# A nanobody against thioredoxin

Our target is thioredoxin from Carnobacteriaceae: MLNRGNYEEDIKEFIEITAEELEEKLASGEEAIVYIGKPVCPYCRKFVPKLDNVRKEQGLTIHYVNSQDTPTNPALQSIRAKMGVALVPSMVTVDGPGRFTNLNIDSSTSEEELIAVLRK

Our starting nanobody, numbered sequentially along the chain: QVQLQESGGGLVQAGGSLTLSCAVSGLTFKHYGMGWFRQAPGKEREFVAAIDWSGSTTYYTDSVKGRFTISRDNAKNTVFLQMNSLKPEDTAVYYCAALRPRYGNRPLEPEAYRYWGQGTQVTVSS

Predicted starting complex, target first:
Amino acid sequence: MLNRGNYEEDIKEFIEITAEELEEKLASGEEAIVYIGKPVCPYCRKFVPKLDNVRKEQGLTIHYVNSQDTPTNPALQSIRAKMGVALVPSMVTVDGPGRFTNLNIDSSTSEEELIAVLRK
Amino acid sequence: QVQLQESGGGLVQAGGSLTLSCAVSGLTFKHYGMGWFRQAPGKEREFVAAIDWSGSTTYYTDSVKGRFTISRDNAKNTVFLQMNSLKPEDTAVYYCAALRPRYGNRPLEPEAYRYWGQGTQVTVSS
């Protein structure tokens, strides 16, 4: 079975940001590729090794929002509601001021599918 | 509100050196790969050098390898281009630019860059 330490290793090259920082990027229109997930989620643990492989292969800059505290963090609740992130793992892109796309991926999304949605 | 401001250009004799700087504001600089492009009169803008967000990976066009060095200082929100052994054919307006997150494997393409500076003139006399 998978090693428990894989998540931390798999995300170490992602740039961790807060929900507030994501809101700032959306308001300013700074382009971003954002993974939203949490370490205790088995689906997230299945997903992130694939995402990190794609990051390396494609030379992507990927931001990570840790969703663990959503039940007690109003900023996480607000940005997730705004971007349609009901479940994790999830990915969104910011493409301009107030402009985002929910990529509608899930833990079974293949590396090839990830490359296709991220290069468009 | 995003501003990339190049400096350090000027007139220099062939064989000389210049250091270009690009100060970045209005972006979270440490999250962006950065590149330098140049454009001579009557020519298309061409790739010169790029550096990833961490500073660990650099790219150069063949004609500048061994002569130019790209670097960055994330504490100062600045990317640099050290240009040594300058030649008249290096004469151009030099632009810095911020790499779009989706296009990290295409740093040579101008379309891979979202934000651009206004440019600084480098003139190399023989």
């Amino acid at each position: 079975m998978l090693n428990r330490g894989n998540y931390e290793e798999d995300i170490k090259e992602f740039i961790e940001i807060t929900a507030e920082e994501l809101e700032e990027k959306l308001a300013s229109g700074e382009e971003a590729i954002v993974y939203i997930g949490k370490p205790v989620c088995p689906y997230c643990r299945k997903f992130v090794p694939k995402l990190d492989n794609v990051r390396k292969e494609q030379g992507l800059t990927i931001h990570y929002v840790n969703s663990q505290d959503t039940p007690t963090n109003p900023a996480l609740q607000s940005i997730r509601a705004k971007m349609g992130v009901a479940l994790v793992p999830s990915m969104v892109t910011v493409d301009g001021p107030g402009r985002f796309t929910n990529l509608n991926i899930d833990s079974s999304t293949s590396e090839e599918e990830l490359i296709a949605v991220l290069r468009k | 509100q995003v501003q990339l401001q190049e400096s350090g250009g000027g007139l220099v004799q062939a064989g000389g050196s210049l250091t270009l700087s690009c100060a970045v504001s209005g972006l979270t600089f440490k999250h962006y790969g950065m590149g330098w492009f140049r454009q001579a009169p009557g020519k298309e803008r061409e790739f010169v050098a790029a550096i990833d967000w961490s500073g660990s990976t650099t790219y150069y066009t063949d004609s500048v390898k061994g002569r130019f060095t790209i670097s960055r200082d994330n504490a100062k929100n600045t990317v640099f281009l050290q240009m040594n052994s300058l030649k008249p054919e290096d004469t151009a307006v030099y632009y810095c630019a911020a790499l779009r997150p989706r296009y990290g494997n295409r740093p040579l393409e101008p379309e891979a860059y979202r934000y651009w500076g206004q440019g600084t003139q480098v003139t190399v006399s023989s």

Every structure here is computed, and every effect on binding is predicted from those structures rather than measured.

## 1. Arg100→Asn

We begin in the nanobody's CDR3, where Arg100 forms a salt bridge with the target's Glu31. Swapping it for asparagine is predicted to diminish binding. The mutant finds no reliable pose, perhaps because a short, neutral side chain cannot replace that charge pair. The starting design remains our reference.

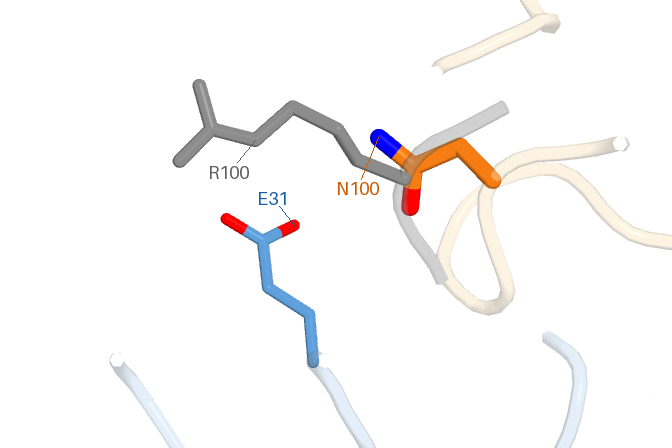
Arg100→Asn beside Glu31, with the old side chain in gray, the new one in orange and the target in blue. Each close-up shows one of several predicted models, with close polar atoms joined by dashes; the text goes by what most predictions agree on, which may be fewer bonds.

## 2. Gly104→Arg

Further along CDR3, Gly104 only brushes the target's Gln58 and Gly59. With arginine here, predicted binding diminishes, so the reference stands. Again the placement is uncertain, leaving us no contacts to interpret.

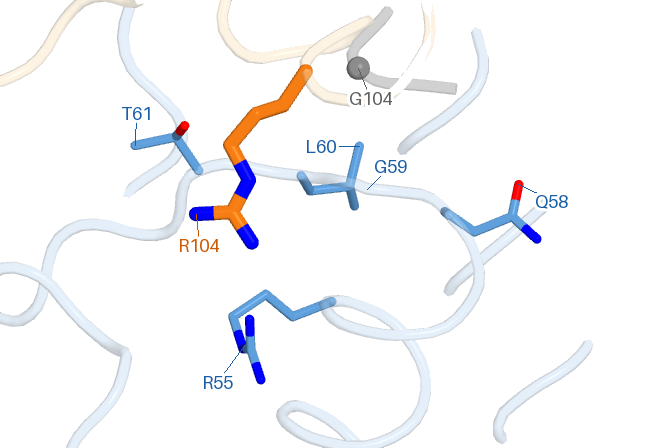
Gly104→Arg with target residues Arg55 and Gln58 through Thr61.

## 3. Arg102→Tyr

Arg102 of CDR3 rests against the target's Ile33 and Thr93, hydrogen-bonds to Thr93 and pairs with Asp95. Tyrosine is predicted to boost binding greatly, and this mutant becomes the reference.

The ring lies against Ile33 and the target's terminal Lys120. Nearby, our Asn105 trades its backbone-to-backbone bond with Gln58 for a bond to the Glu57 backbone and contact with Gly59. Notice that we give up a salt bridge, and even bring our Arg100 near the like-charged Lys120. An aromatic face probably suits isoleucine and lysine's hydrocarbon stem well enough to outweigh both.

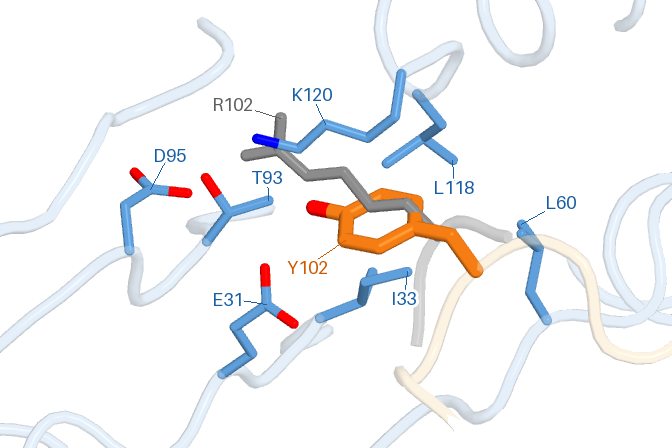
Arg102→Tyr among target residues including Ile33, Thr93, Asp95 and Lys120.

## 4. Arg100→Ser

Now we put serine in place of Arg100, which pairs with the target's Glu31 but also sits near its Lys120. The prediction is sharply diminished binding, and we keep arginine.

Serine hydrogen-bonds to Glu31, and our Leu27 and Tyr32 gain contact with Glu30, while our Asn105 loses Glu57. Both neutral replacements fare worse, suggesting that the salt bridge is worth more than relief from the neighboring positive charge.

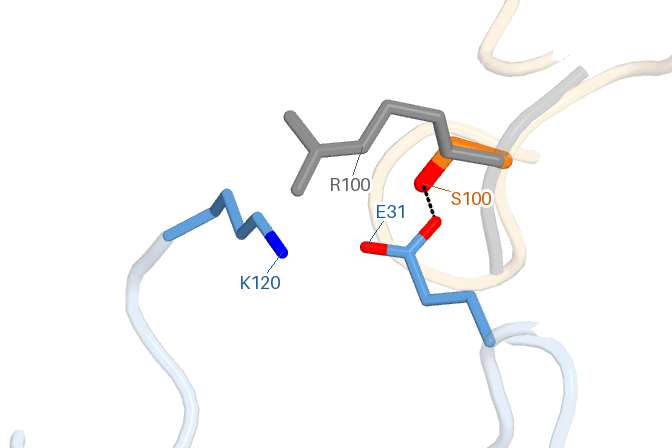
Arg100→Ser with the target's Glu31 and Lys120.

## 5. Leu27→Phe and Tyr103→His

Here two swaps come together. Leu27, in CDR1, grazes the target's Glu30, while Tyr103, in CDR3, leans on Lys120 and hydrogen-bonds to its backbone. The pair is predicted to boost binding, and both go into the reference.

Phe27 still only grazes Glu30, and His103 makes slight contact with Gly59 and Lys120. Our Tyr32 settles against Glu30, but our Pro101 loses Ile33 and Asn105 loses Glu57. These contacts don't explain the gain, and we cannot credit either swap alone.

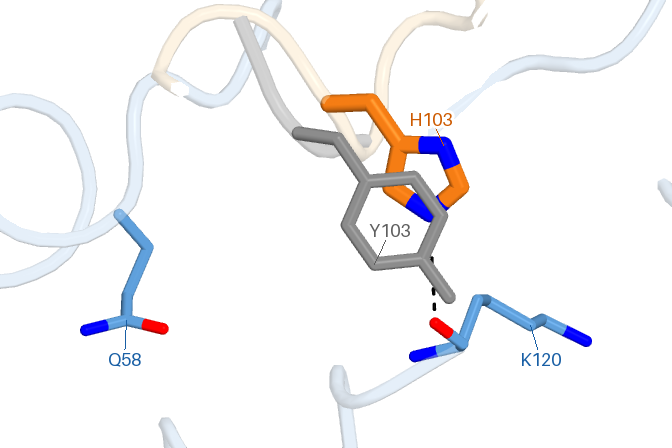
Tyr103→His with the target's Gln58 and Lys120.

## 6. Tyr32→Glu and Asn105→Leu

Tyr32 of CDR1 rests on the target's Glu30. Asn105 of CDR3 lies along Gln58 and Gly59, bonding to the Gln58 backbone. Replacing them with glutamate and leucine greatly diminishes predicted binding, so neither swap stays.

Glu32 has no stable partner, and Leu105 hardly reaches Gln58. The whole nanobody shifts, with Thr28 and His31 losing their bonds to the target's Glu30 and Lys25. Repulsion between glutamates could be responsible, as could leucine's inability to hydrogen-bond through its side chain; this mutant cannot separate them.

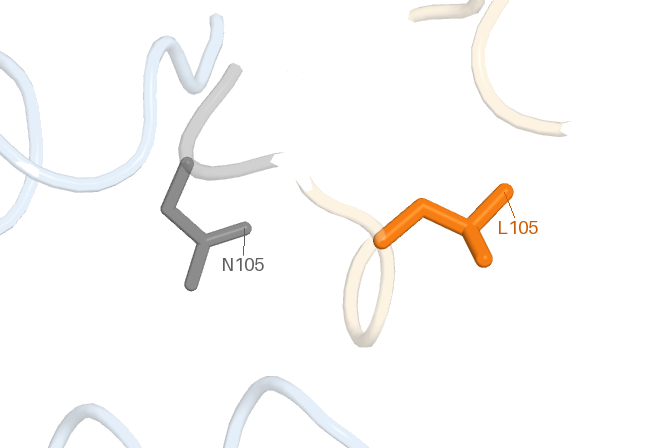
Asn105→Leu with the two nanobodies superimposed and no target residue near enough to draw.

## 7. Gly104→Tyr

In our current reference, Gly104 makes a backbone-to-backbone hydrogen bond with the target's Gly59. What does tyrosine do here? It is predicted to diminish binding severely, and glycine stays.

The ring does find partners, touching the target's Leu60 and Arg119 and bonding to the Leu118 backbone, but position 104 loses its bond to Gly59. Together with the arginine result, this suggests that the loop needs glycine's small size or flexibility.

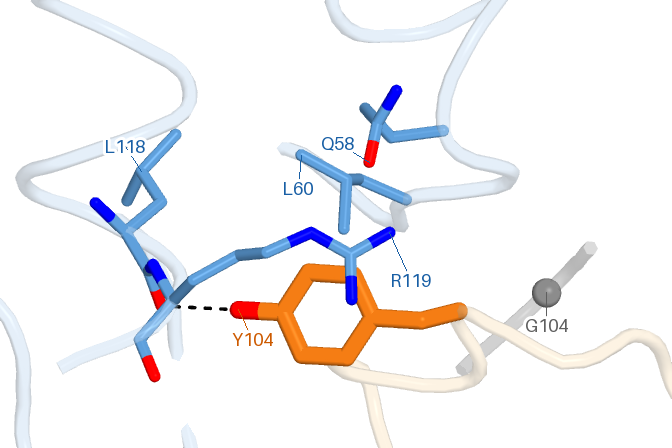
Gly104→Tyr, superimposed, with the target's Gln58, Leu60, Leu118 and Arg119.

## 8. Thr28→Asn

Back in CDR1, Thr28 hydrogen-bonds to the target's Glu30 through both backbone and side chain. Asparagine diminishes predicted binding, and the reference is unchanged.

Only the backbone bond survives at this position, although our Tyr32 gains a bond to Glu30. Asparagine may simply fit less well than a compact side chain branched close to the backbone.

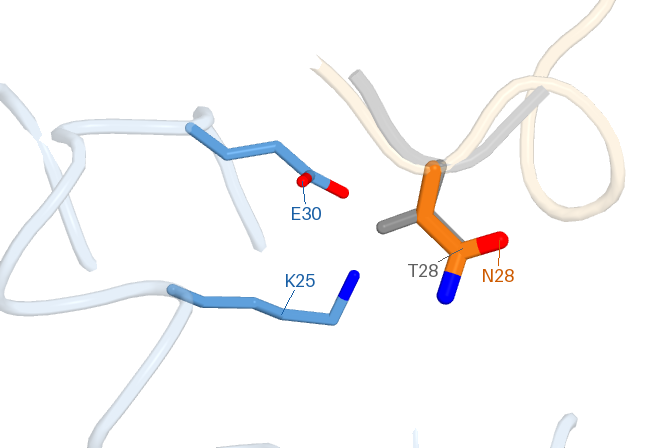
Thr28→Asn with the target's Lys25 and Glu30.

## 9. Arg106→Ser

Arg106 of CDR3 makes only glancing contact with the target's Lys120. Changing it to serine is predicted to diminish binding substantially, so we retain arginine.

Serine has no lasting contact, but look at its neighbors. Our Tyr102 leaves Ile33 and Lys120 for Gln58 and Leu60, and our Gly104 loses its bond to Gly59. Arg106 may therefore help hold the loop in shape.

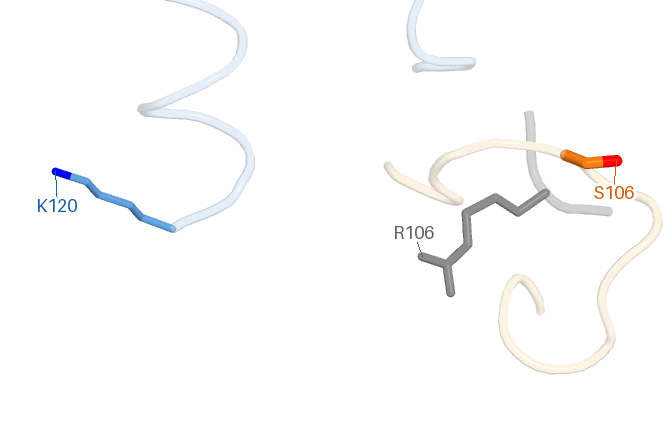
Arg106→Ser with the target's Lys120.

## 10. Tyr32→His

We return to Tyr32 in CDR1, lying against the target's Glu30, and try histidine alone. A boost in binding is predicted, and we have a new reference.

His32 hydrogen-bonds to Glu30, while our Pro101 regains Ile33 and our Asn105 regains the Glu57 backbone. The smaller ring plausibly places a hydrogen-bond donor where the carboxylate can use it.

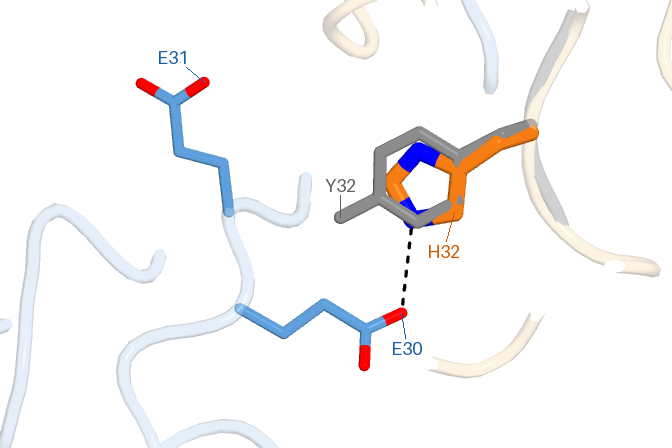
Tyr32→His with the target's Glu30 and Glu31.

## 11. Tyr102→Asp

Our Tyr102 sits against the target's Ile33 and Lys120. With aspartate in its place, predicted binding is heavily diminished, and tyrosine stays.

Aspartate only skims Ile33, Gln58, Leu60 and Leu118, and forms no salt bridge with Lys120. Our His103 loses a bond it had formed to the Lys120 backbone, and Asn105 loses Glu57 and Gly59. Tyrosine outperforms both charged residues here, so this patch seems to favor a broad, uncharged surface.

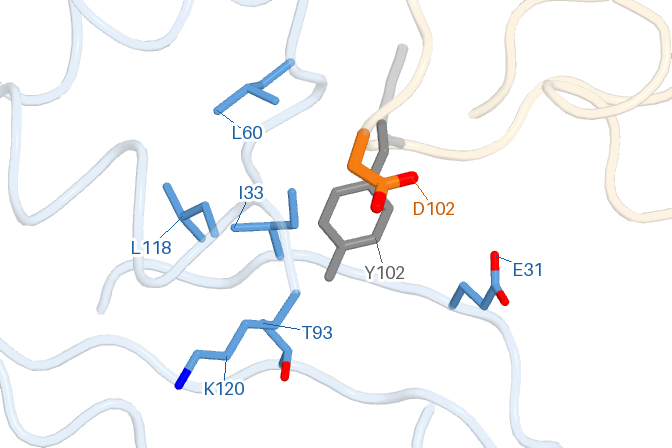
Tyr102→Asp among target residues including Ile33, Leu60, Leu118 and Lys120.

## 12. Pro101→Ser

Pro101 of CDR3 nestles against the target's Glu31 and Ile33, and its backbone bonds to that of Thr61. Serine is predicted to diminish binding greatly, so we keep proline.

Serine preserves those contacts and even adds a backbone bond to Glu31. Yet our Arg100 loses its salt bridge, and His103 and Asn105 lose their bonds to Lys120 and Glu57. Proline's rigidity probably keeps its neighbors aligned with their partners.

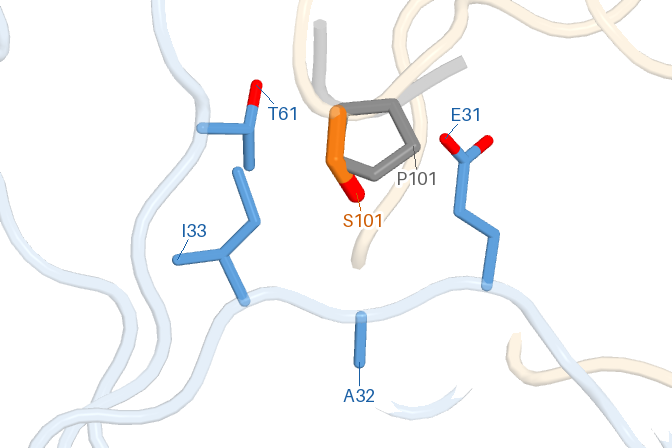
Pro101→Ser with the target's Glu31, Ala32, Ile33 and Thr61.

## 13. Tyr115→His

At the end of CDR3, Tyr115 just reaches the target's Glu30. Histidine leaves predicted binding essentially unchanged, and the reference stands. His115 makes no persistent contact, suggesting that the original touch contributes little.

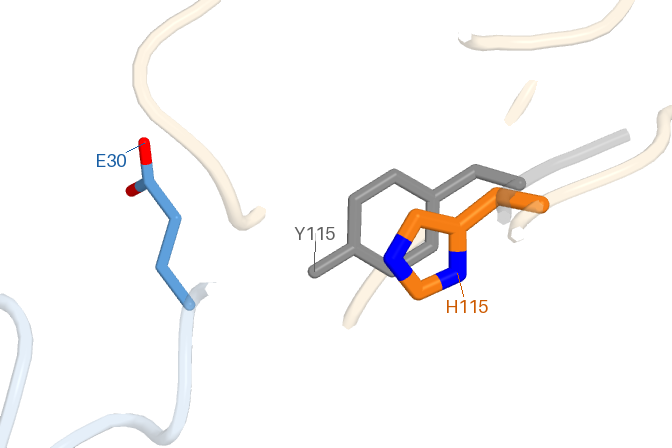
Tyr115→His with the target's Glu30.

## 14. Thr28→Val

Next, valine replaces Thr28, whose backbone and hydroxyl both bond to the target's Glu30. Predicted binding holds about level, and we stay with threonine.

Valine keeps the backbone bond and rests against Glu30. Like asparagine it loses the side-chain bond, but it retains threonine's branched shape, so shape may matter more than the hydroxyl.

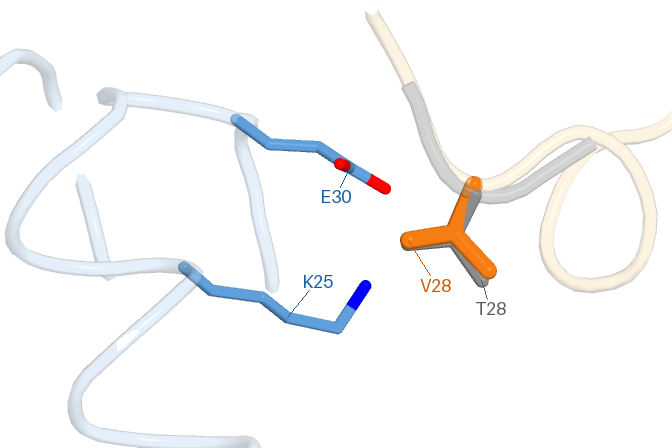
Thr28→Val with the target's Lys25 and Glu30.

## 15. Gly104→Arg

We revisit arginine at Gly104, whose backbone now bonds to the target's Gly59. This time binding is predicted to diminish drastically, and glycine remains. No dependable pose emerges, consistent with a loop that cannot accommodate a large side chain here.

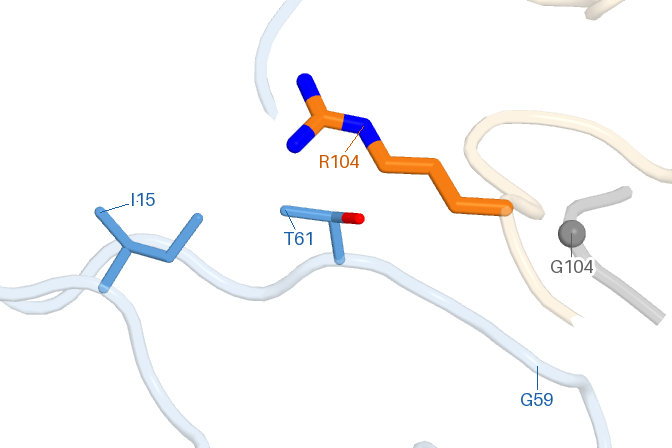
Gly104→Arg with the target's Ile15, Gly59 and Thr61.

## What this target wants

The best design is mutant 10, carrying Leu27→Phe, Tyr32→His, Arg102→Tyr and Tyr103→His. Its interface is modelled with confidence, and its predicted binding is far stronger than at the start.

Its sequence: QVQLQESGGGLVQAGGSLTLSCAVSGFTFKHHGMGWFRQAPGKEREFVAAIDWSGSTTYYTDSVKGRFTISRDNAKNTVFLQMNSLKPEDTAVYYCAALRPYHGNRPLEPEAYRYWGQGTQVTVSS

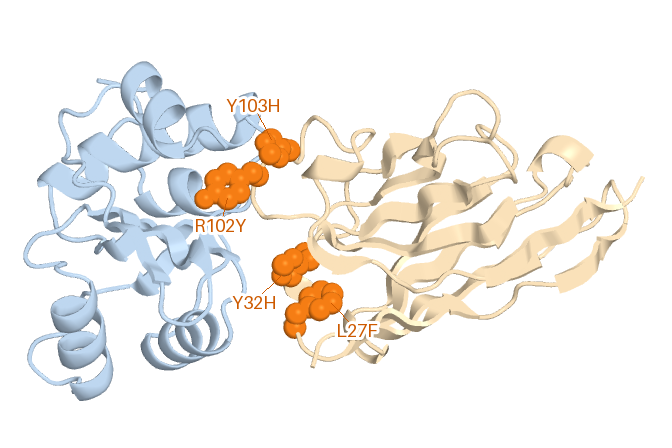
The final complex, with the target pale blue, the nanobody pale orange and the changed side chains as orange spheres.

Around the target's Glu30 and Glu31, the predictions favor hydrogen-bond donors and positive charge: histidine at nanobody position 32 and arginine at 100, with a compact, branched residue at 28. Our Arg114 also pairs with Glu31, while His31 and Trp53 cover the target's Ile15, though none of these three is varied.

Against the target's Ile33 and Lys120, they favor tyrosine at our position 102. Along its Glu57 to Thr61 stretch, they favor hydrogen bonds to the backbone, from a CDR3 that keeps Pro101, Gly104, Arg106 and probably Asn105. Phe27 and His103 are supported only as a pair.

Avoid short, neutral residues at 100, charge at 102 and bulk at 104. And be wary of swaps that gain a local contact while pulling the rest of CDR3 away from its partners.